Scientist: The starting design is an 87-residue minibinder against a DUF1499 domain-containing protein from Bacillaceae.

The target sequence is: MSKSYHGVKDGQLAECPNSPNCVSTQTEKSDKQMQPLPFTGDLAETRRRLKQILNDMDRTSIEMETDTYIHAIVTTKLLRFKDDIEFYLDEQEGLVHFRSASRVGYSDLGVNRKRMENISELYQRRNEEEKA

The binder starts as: DEKEKERIKKLQEIASLYVKAHSLAEEEDDYEEALRIAQKAFQMIIDFLEENKDMSPEIRKSANIAYTIIEMFVKAAEKKIAERRAQ

Predicted structure:
């Protein structure tokens, strides 16, 4: 049962739909599952790092943020698809959960997964470079 | 069955080429290399559809969607290249 919303309800990002255009750290659908990221420092520092990555990405706009949640929209360059990226920062577990999904189309051919893989790599690289 | 497993692997290979082309356009503004790779992926999906007329409905749906997206990308990349050369 897919619960369509943006944001966090009871510690959960929305479930992914059946269509192959969504990945999440909190989905029950194994083919869409990705691993959450660890915090870097405290909540505020972790949020700051994620915002830095998002602000460096072309055609990416942060639409909403709270202490524990960030919602951004990416517009792809050539096809102009809009993808929603959401982060939920779970302070109790020290984990960053995320969801990335296309607004239209049935399939993204793997673009949402690749994007989140790239963001995860940049996030982990910045942690290693902290206090050089 | 083994035939359908090979078809799934082939579609995954085609999708991987598309993702590479997408990344080249998004991250490097390398529309010419993106186009070259997307054209390869497009030819592969065309060949796949012609060689596998008995594929399951699920695989056919995936293949048709890939065809549409890759075709759109090729046309958009061609347009972008033409626009830059007209500057």
């Amino acid at each position: 049962m897919s619960k369509s919303y943006h944001g966090v309800k009871d510690g959960q990002l929305a479930e992914c739909p059946n269509s192959p255009n969504c990945v999440s750290t909190q989905t029950e659908k194994s083919d869409k599952q990705m691993q959450p990221l660890p915090f870097t420092g405290d909540l505020a520092e972790t949020r700051r790092r994620l915002k830095q990555i998002l602000n460096d990405m072309d055609r990416t706009s942060i639409e909403m943020e709270t202490d524990t949640y960030i919602h951004a929209i990416v517009t792809t360059k050539l096809l102009r698809f809009k993808d929603d990226i959401e982060f939920y920062l779970d302070e109790q577990e020290g984990l960053v959960h995320f969801r990335s999904a296309s607004r239209v189309g049935y399939s993204d051919l793997g673009v949402n997964r690749k994007r989140m893989e790239n963001i995860s790599e940049l996030y982990q690289r910045r942690n290693e470079e902290e206090k050089a | 069955d083994e035939k359908e497993k090979e078809r799934i692997k082939k579609l995954q290979e085609i999708a991987s080429l598309y993702v590479k082309a997408h990344s080249l356009a998004e991250e490097e503004d390398d529309y010419e290399e993106a186009l070259r790779i997307a054209q390869k992926a497009f030819q592969m999906i065309i060949d796949f559809l012609e060689e596998n007329k008995d594929m399951s409905p699920e695989i056919r749906k995936s293949a048709n969607i890939a065809y549409t997206i890759i075709e759109m990308f090729v046309k958009a990349a061609e347009k972008k290249i033409a626009e830059r050369r007209a500057q």

How does it sit?

Colleague: All the structures and binding effects here come from computation, not measurement. Binder helices 1 and 3 supply most of the interface. The binder's Tyr18, Ile69 and Ile70 gather around target Leu109, while its Ala25, Tyr31, Phe73, Ala76 and Lys80 meet target Leu78, in another loop. Among the polar contacts, binder Glu26 and Asp29 form salt bridges with target Arg59 and Lys77, respectively. Each variant is compared with the parent, meaning the best design so far.

Scientist: Binder Val19 rests against target Gly110 and Lys114, and binder Lys61 against target Tyr106. Is binding predicted to be better with Val19→Ser and Lys61→Arg?

Colleague: No, far worse. No reliable bound arrangement emerges. Serine offers less nonpolar surface than valine, which may weaken the packing, but the arginine could also contribute.

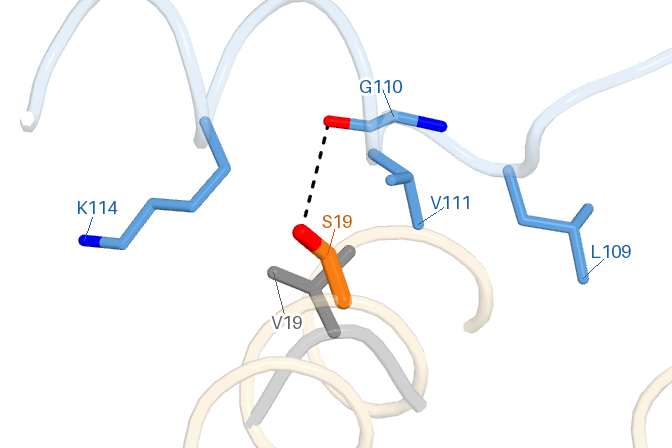
Binder Val19→Ser, with the old side chain gray, the new one orange, and target Leu109, Gly110, Val111 and Lys114 blue. Dashes in these pictures mark polar contacts in a single prediction; only those that persist from model to model count as bonds in the text.

Scientist: In binder helix 1, Ala15 grazes target Leu109 and Glu27 hydrogen-bonds to target Asn118. Do Ala15→Phe and Glu27→Pro compromise recognition?

Colleague: Yes, predicted recognition is severely compromised. The binder cannot be placed with confidence. Proline lacks the backbone amide hydrogen that a helix uses, and phenylalanine may crowd the target loop, so either could be responsible.

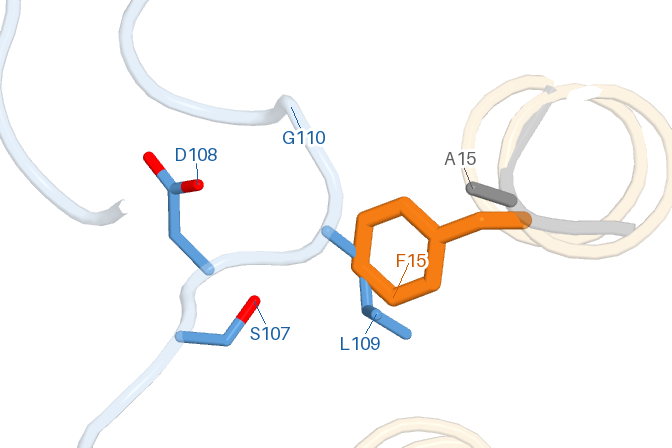
Binder Ala15→Phe, laid onto the parent's pose, near target Ser107, Asp108, Leu109 and Gly110.

Scientist: Besides its salt bridge, binder Glu26 lies against target Thr76 and Lys77 and hydrogen-bonds to the latter's backbone. Tell me plainly whether Glu26→Gln helps or harms, together with Val19→Arg beside target Gly110 and Lys114.

Colleague: The pair harms predicted binding greatly. There is no dependable pose to inspect. Glutamine gives up the negative charge facing target Arg59, and the new arginine may be repelled by target Lys114.

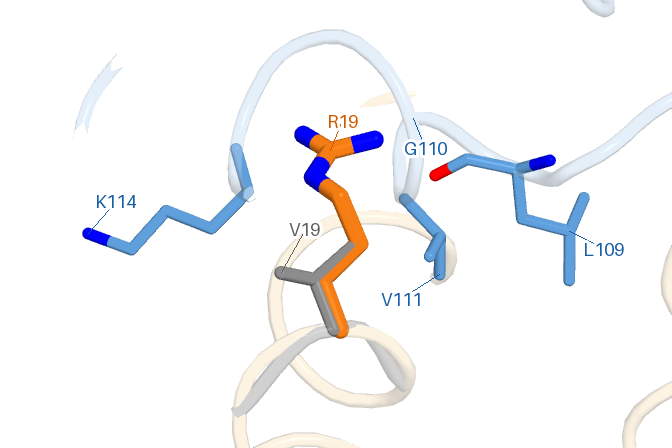
Binder Val19→Arg, laid onto the parent's pose, near target Gly110, Val111 and Lys114.

Scientist: Binder Ala25 touches target Leu78 and makes a backbone hydrogen bond to target Lys77. Does Ala25→Trp, with Glu26→Ile at the neighbouring salt bridge, favour binding or disfavour it?

Colleague: The predictions say it disfavours it. The binder sits differently, with Ile26 against target Met1 and Trp25 just brushing that residue. Added bulk and lost charge plausibly spoil the original fit.

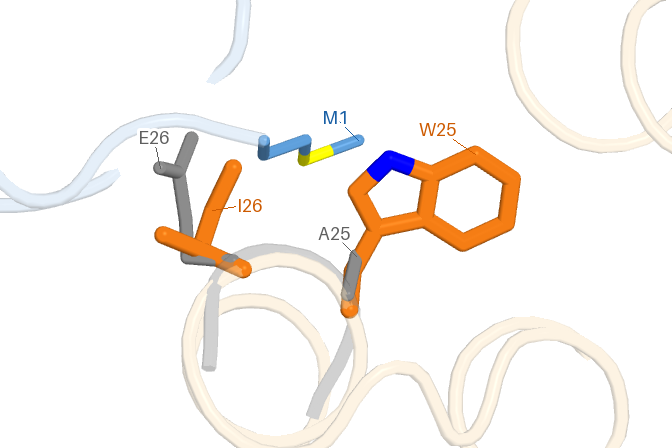
Binder Glu26→Ile and Ala25→Trp near target Met1, with the parent laid onto the new pose.

Scientist: In binder helix 3, Ile69 meets target Leu109 and Ala76 meets target Leu78. Does the design bind better with Ile69→Val and Ala76→Trp?

Colleague: No, it is predicted to bind much worse. Val69 still reaches target Leu109, but the pose changes and Trp76 lies against target Tyr106. Tryptophan may be too large for the space alanine occupies, though the shorter valine could matter too.

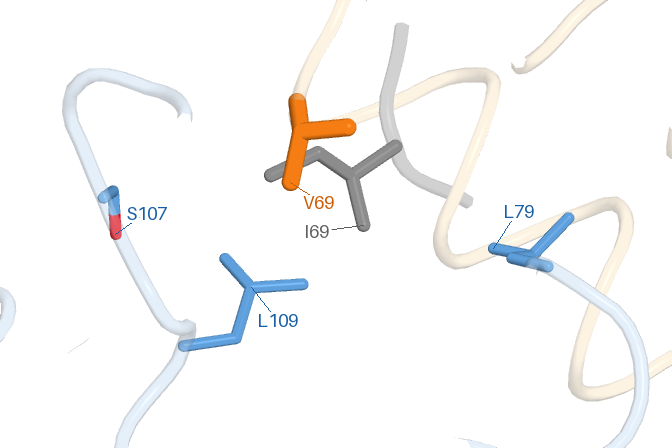
Binder Ile69→Val near target Leu79, Ser107 and Leu109.

Scientist: Binder Ala15 only skims target Leu109, and binder Ser23 has no consistent partner. Is recognition compromised by Ala15→Pro and Ser23→Lys?

Colleague: Yes, badly, in the prediction. No convincing complex forms. Proline may distort helix 1, which carries several interface residues, and lysine adds positive charge toward a target surface that already has some.

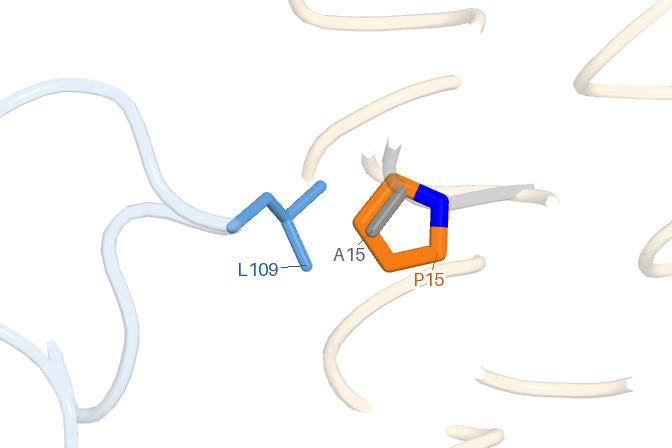
Binder Ala15→Pro, laid onto the parent's pose, beside target Leu109.

Scientist: Binder Ala66 lightly touches target Leu109, while binder Ala76 sits against target Leu78. Do Ala66→Gly and Ala76→Asp help or harm?

Colleague: They do great harm to computed binding. The binder's placement becomes uncertain. Glycine tends to loosen helices, and aspartate would put a charge against a leucine, so both are plausible causes.

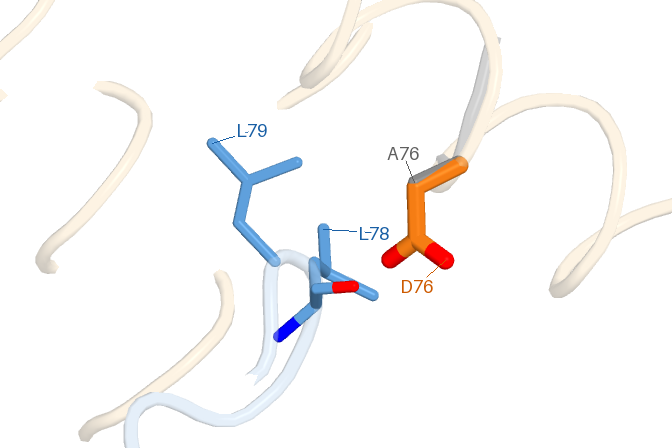
Binder Ala76→Asp, laid onto the parent's pose, near target Leu78 and Leu79.

Scientist: Binder Met72 and Ala76 cover target Leu79 and Leu78, respectively. Do Met72→Phe and Ala76→Trp favour binding or disfavour it?

Colleague: They strongly disfavour it in the model. The binder shifts, bringing Trp76 onto target Tyr106, which Phe72 only grazes. Both variants containing Trp76 move it there, suggesting that its original site has little room.

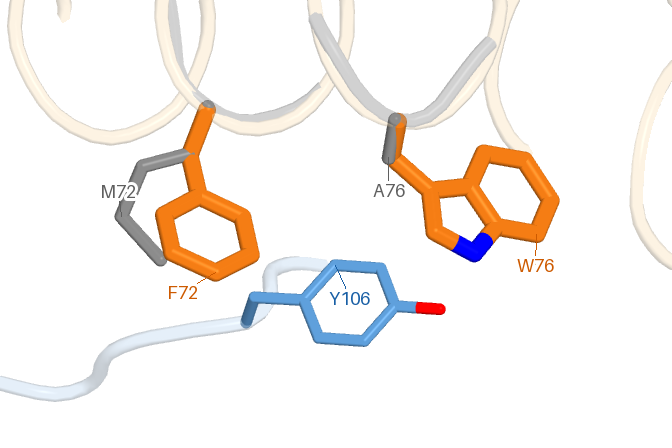
Binder Met72→Phe and Ala76→Trp near target Tyr106, with the parent laid onto the new pose.

Scientist: In binder helix 3, Ser62 has no lasting target contact, and Ile65 leans on target Tyr106. Is binding better with Ser62→Tyr and Ile65→Val?

Colleague: Yes, predicted binding is better, and this variant becomes the parent. Tyr62 reaches target Pro20 and Leu109, while Val65 keeps the contact with target Tyr106. The ring may add useful nonpolar packing, or the smaller valine may fit more easily. Neither can take the credit alone.

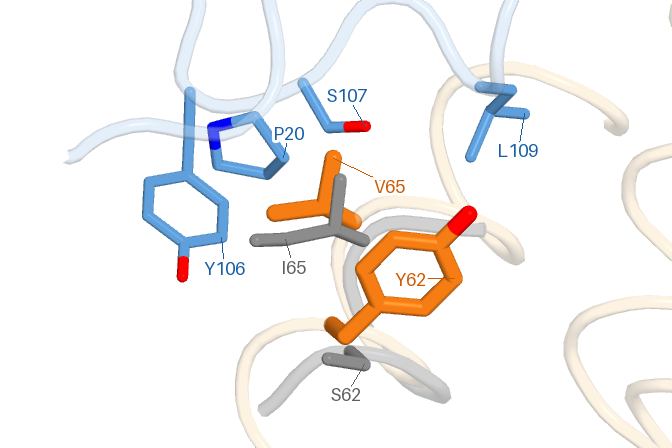
Binder Ser62→Tyr and Ile65→Val near target Pro20, Tyr106, Ser107 and Leu109.

Scientist: In that parent, Lys61 contacts target Tyr106 and Ile69 contacts target Leu109. Do Lys61→Val and Ile69→Val compromise recognition?

Colleague: Yes, modelled recognition suffers greatly. Both valines keep those partners, so the contacts don't explain the loss. Shorter side chains might pack less snugly, and valine is a relatively poor helix former.

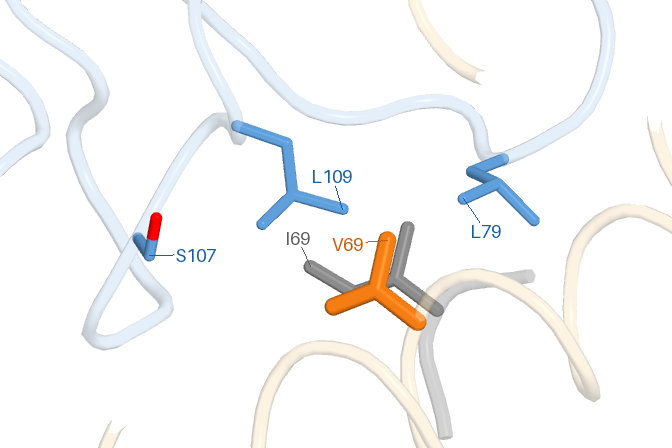
Binder Ile69→Val alongside target Leu79, Ser107 and Leu109.

Scientist: Binder Ser23 now brushes target Lys114, and binder Glu26 still pairs with target Arg59. Plainly, do Ser23→Glu and Glu26→Asn help or harm?

Colleague: They harm predicted binding severely. No trustworthy pose remains. Neutral asparagine cannot keep the salt bridge, which fits the losses with glutamine and isoleucine there, although each comes with another mutation.

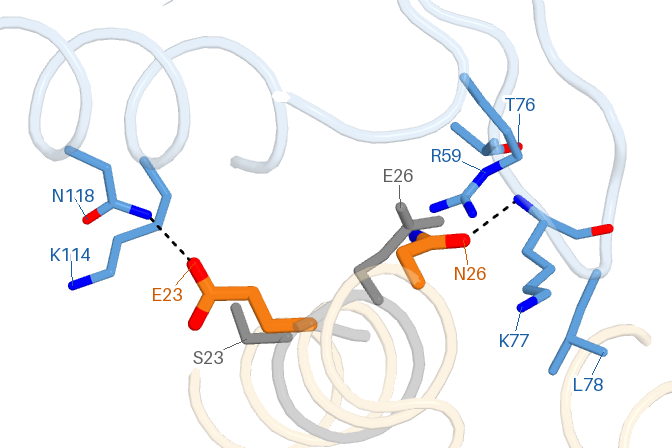
Binder Glu26→Asn and Ser23→Glu, with target Arg59, Thr76, Lys77 and Lys114.

Scientist: Binder Ile69 presses on target Leu109, and binder Ala77 scarcely reaches target Leu78. Is binding favoured or disfavoured by Ile69→Met and Ala77→Glu?

Colleague: Heavily disfavoured, as computed. In an altered pose, Met69 meets target Phe81 and Glu77 has no regular partner. The leucine may be better matched by isoleucine's branched shape, but the glutamate's effect cannot be separated out.

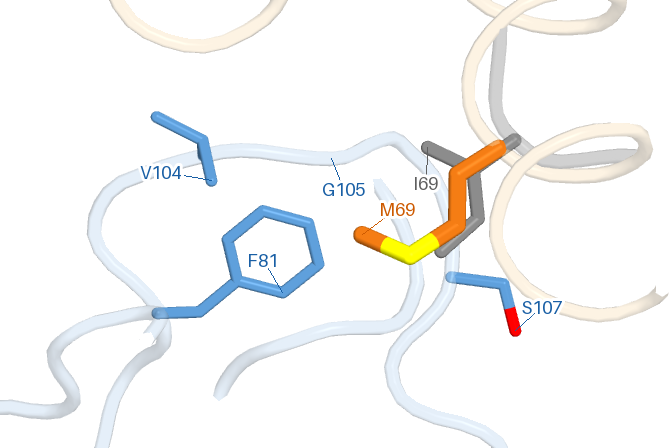
Binder Ile69→Met near target Phe81, Val104, Gly105 and Ser107, with the parent laid onto the new pose.

Scientist: Binder Tyr31 lies against target Lys77 and Leu78, hydrogen-bonding to the lysine, while binder Glu26 engages target Arg59, Thr76 and Lys77. Does the design bind better with Glu26→Asp and Tyr31→Phe?

Colleague: Yes, it is expected to bind better, and both mutations join the parent. Asp26 keeps glutamate's contacts, including the salt bridge, and adds a backbone hydrogen bond to target Arg59. Phe31 loses the hydrogen bond but retains the packing, and binder Phe73 now also reaches target Leu79. A shorter acid and a less polar ring may together seat this loop more closely.

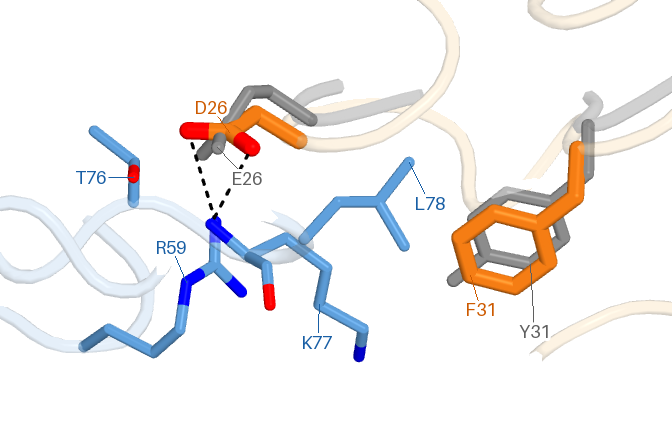
Binder Glu26→Asp and Tyr31→Phe near target Arg59, Thr76, Lys77 and Leu78.

Scientist: Binder Glu27 hydrogen-bonds to target Asn118, and binder Phe31 covers target Lys77 and Leu78. Do Glu27→Leu and Phe31→Pro compromise recognition?

Colleague: Yes, predicted recognition falls sharply. Leu27 hardly reaches target Asn118, and Pro31 makes no stable contact. Binder Val19 loses target Val111, binder Ile70 loses target Leu109, and binder Arg84 approaches the similarly charged target Lys77. Replacing the ring in helix 2 may unsettle the wider interface.

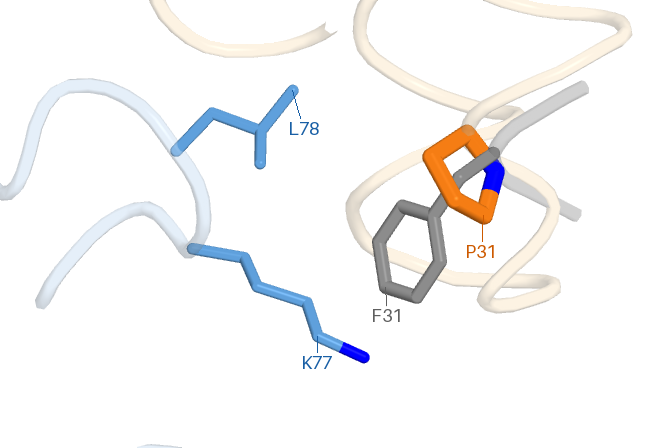
Binder Phe31→Pro beside target Lys77 and Leu78.

Scientist: Take Glu27→Ser, at the hydrogen bond to target Asn118, with Met72→Val, at the contact with target Leu79. Does that help or harm?

Colleague: It harms modelled binding a great deal. Ser27 has no persistent contact, Val72 only skims target Leu79, and binder Ala76 comes away from target Leu78. Valine may lack the reach to hold this pair of leucines, though serine could share the blame.

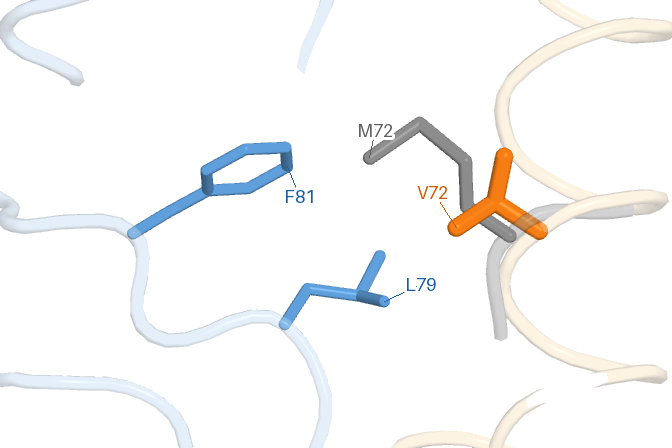
Binder Met72→Val near target Leu79 and Phe81.

Scientist: Binder Tyr62 rests on target Pro20 and Leu109. Does Tyr62→Pro, with Glu27→Leu at the bond to target Asn118, favour binding or disfavour it?

Colleague: Neither, it seems: predicted binding is about the same, and the parent stays. Pro62 loses the ring's contacts, and Leu27 just grazes target Asn118. Unless the effects offset each other, neither the ring nor that hydrogen bond is essential. This suggests that Phe31→Pro and Met72→Val matter more than their companion mutations at position 27. Proline may be tolerated here because it lies early in helix 3.

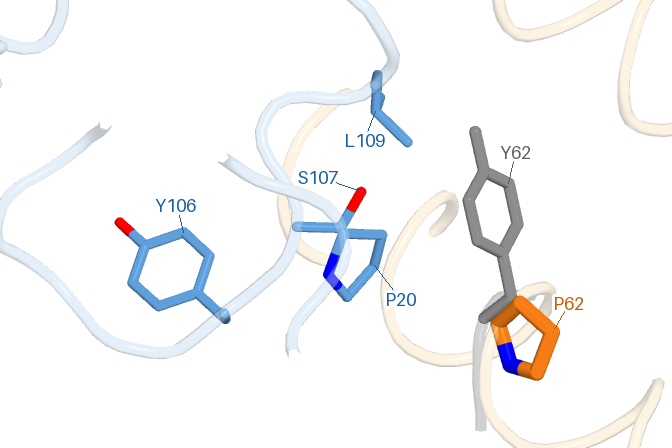
Binder Tyr62→Pro near target Pro20, Tyr106, Ser107 and Leu109.

Scientist: Which design comes out best overall?

Colleague: The one carrying Glu26→Asp, Tyr31→Phe, Ser62→Tyr and Ile65→Val. It is predicted to bind better than the start, with a confidently modelled interface.

Its sequence is: DEKEKERIKKLQEIASLYVKAHSLADEEDDFEEALRIAQKAFQMIIDFLEENKDMSPEIRKYANVAYTIIEMFVKAAEKKIAERRAQ

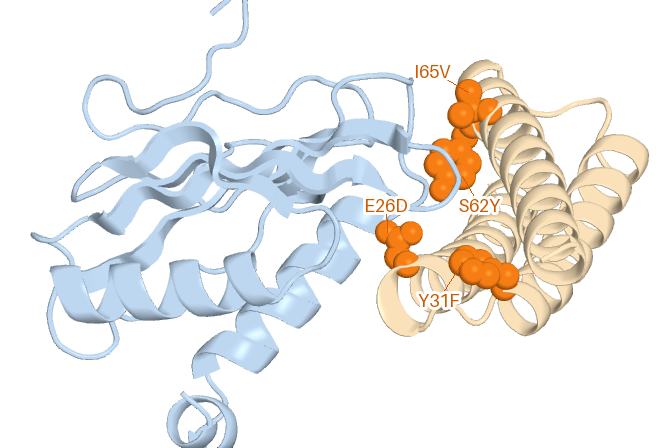
The whole final complex, with the target pale blue, the binder pale orange and side chains that differ from the start as orange spheres.

Scientist: So what does this target want from a binder?

Colleague: The predictions favour close nonpolar packing around its loop leucines. Binder Ala15, Tyr18, Ala66, Ile69 and Ile70 surround target Leu109, with binder Val19 nearby. Target Leu78 and Leu79 suit aromatic rings at binder positions 31 and 73, a long, flexible methionine at 72, and small alanines at 25 and 76. Acidic residues belong at binder positions 26 and 29, facing target Arg59 and Lys77. On the binder, Asp26 with Phe31 is favoured as a pair, as is Tyr62 with Val65, although positions 27 and 62 appear to allow some freedom.

The predictions argue against neutralising binder position 26, putting serine or arginine at 19, adding bulk at 15, 25 or 76, charging 76, shortening 69 or 72, and placing proline in helix 1 or at 31. Since every variant changes two residues, each of these single-position preferences remains an inference.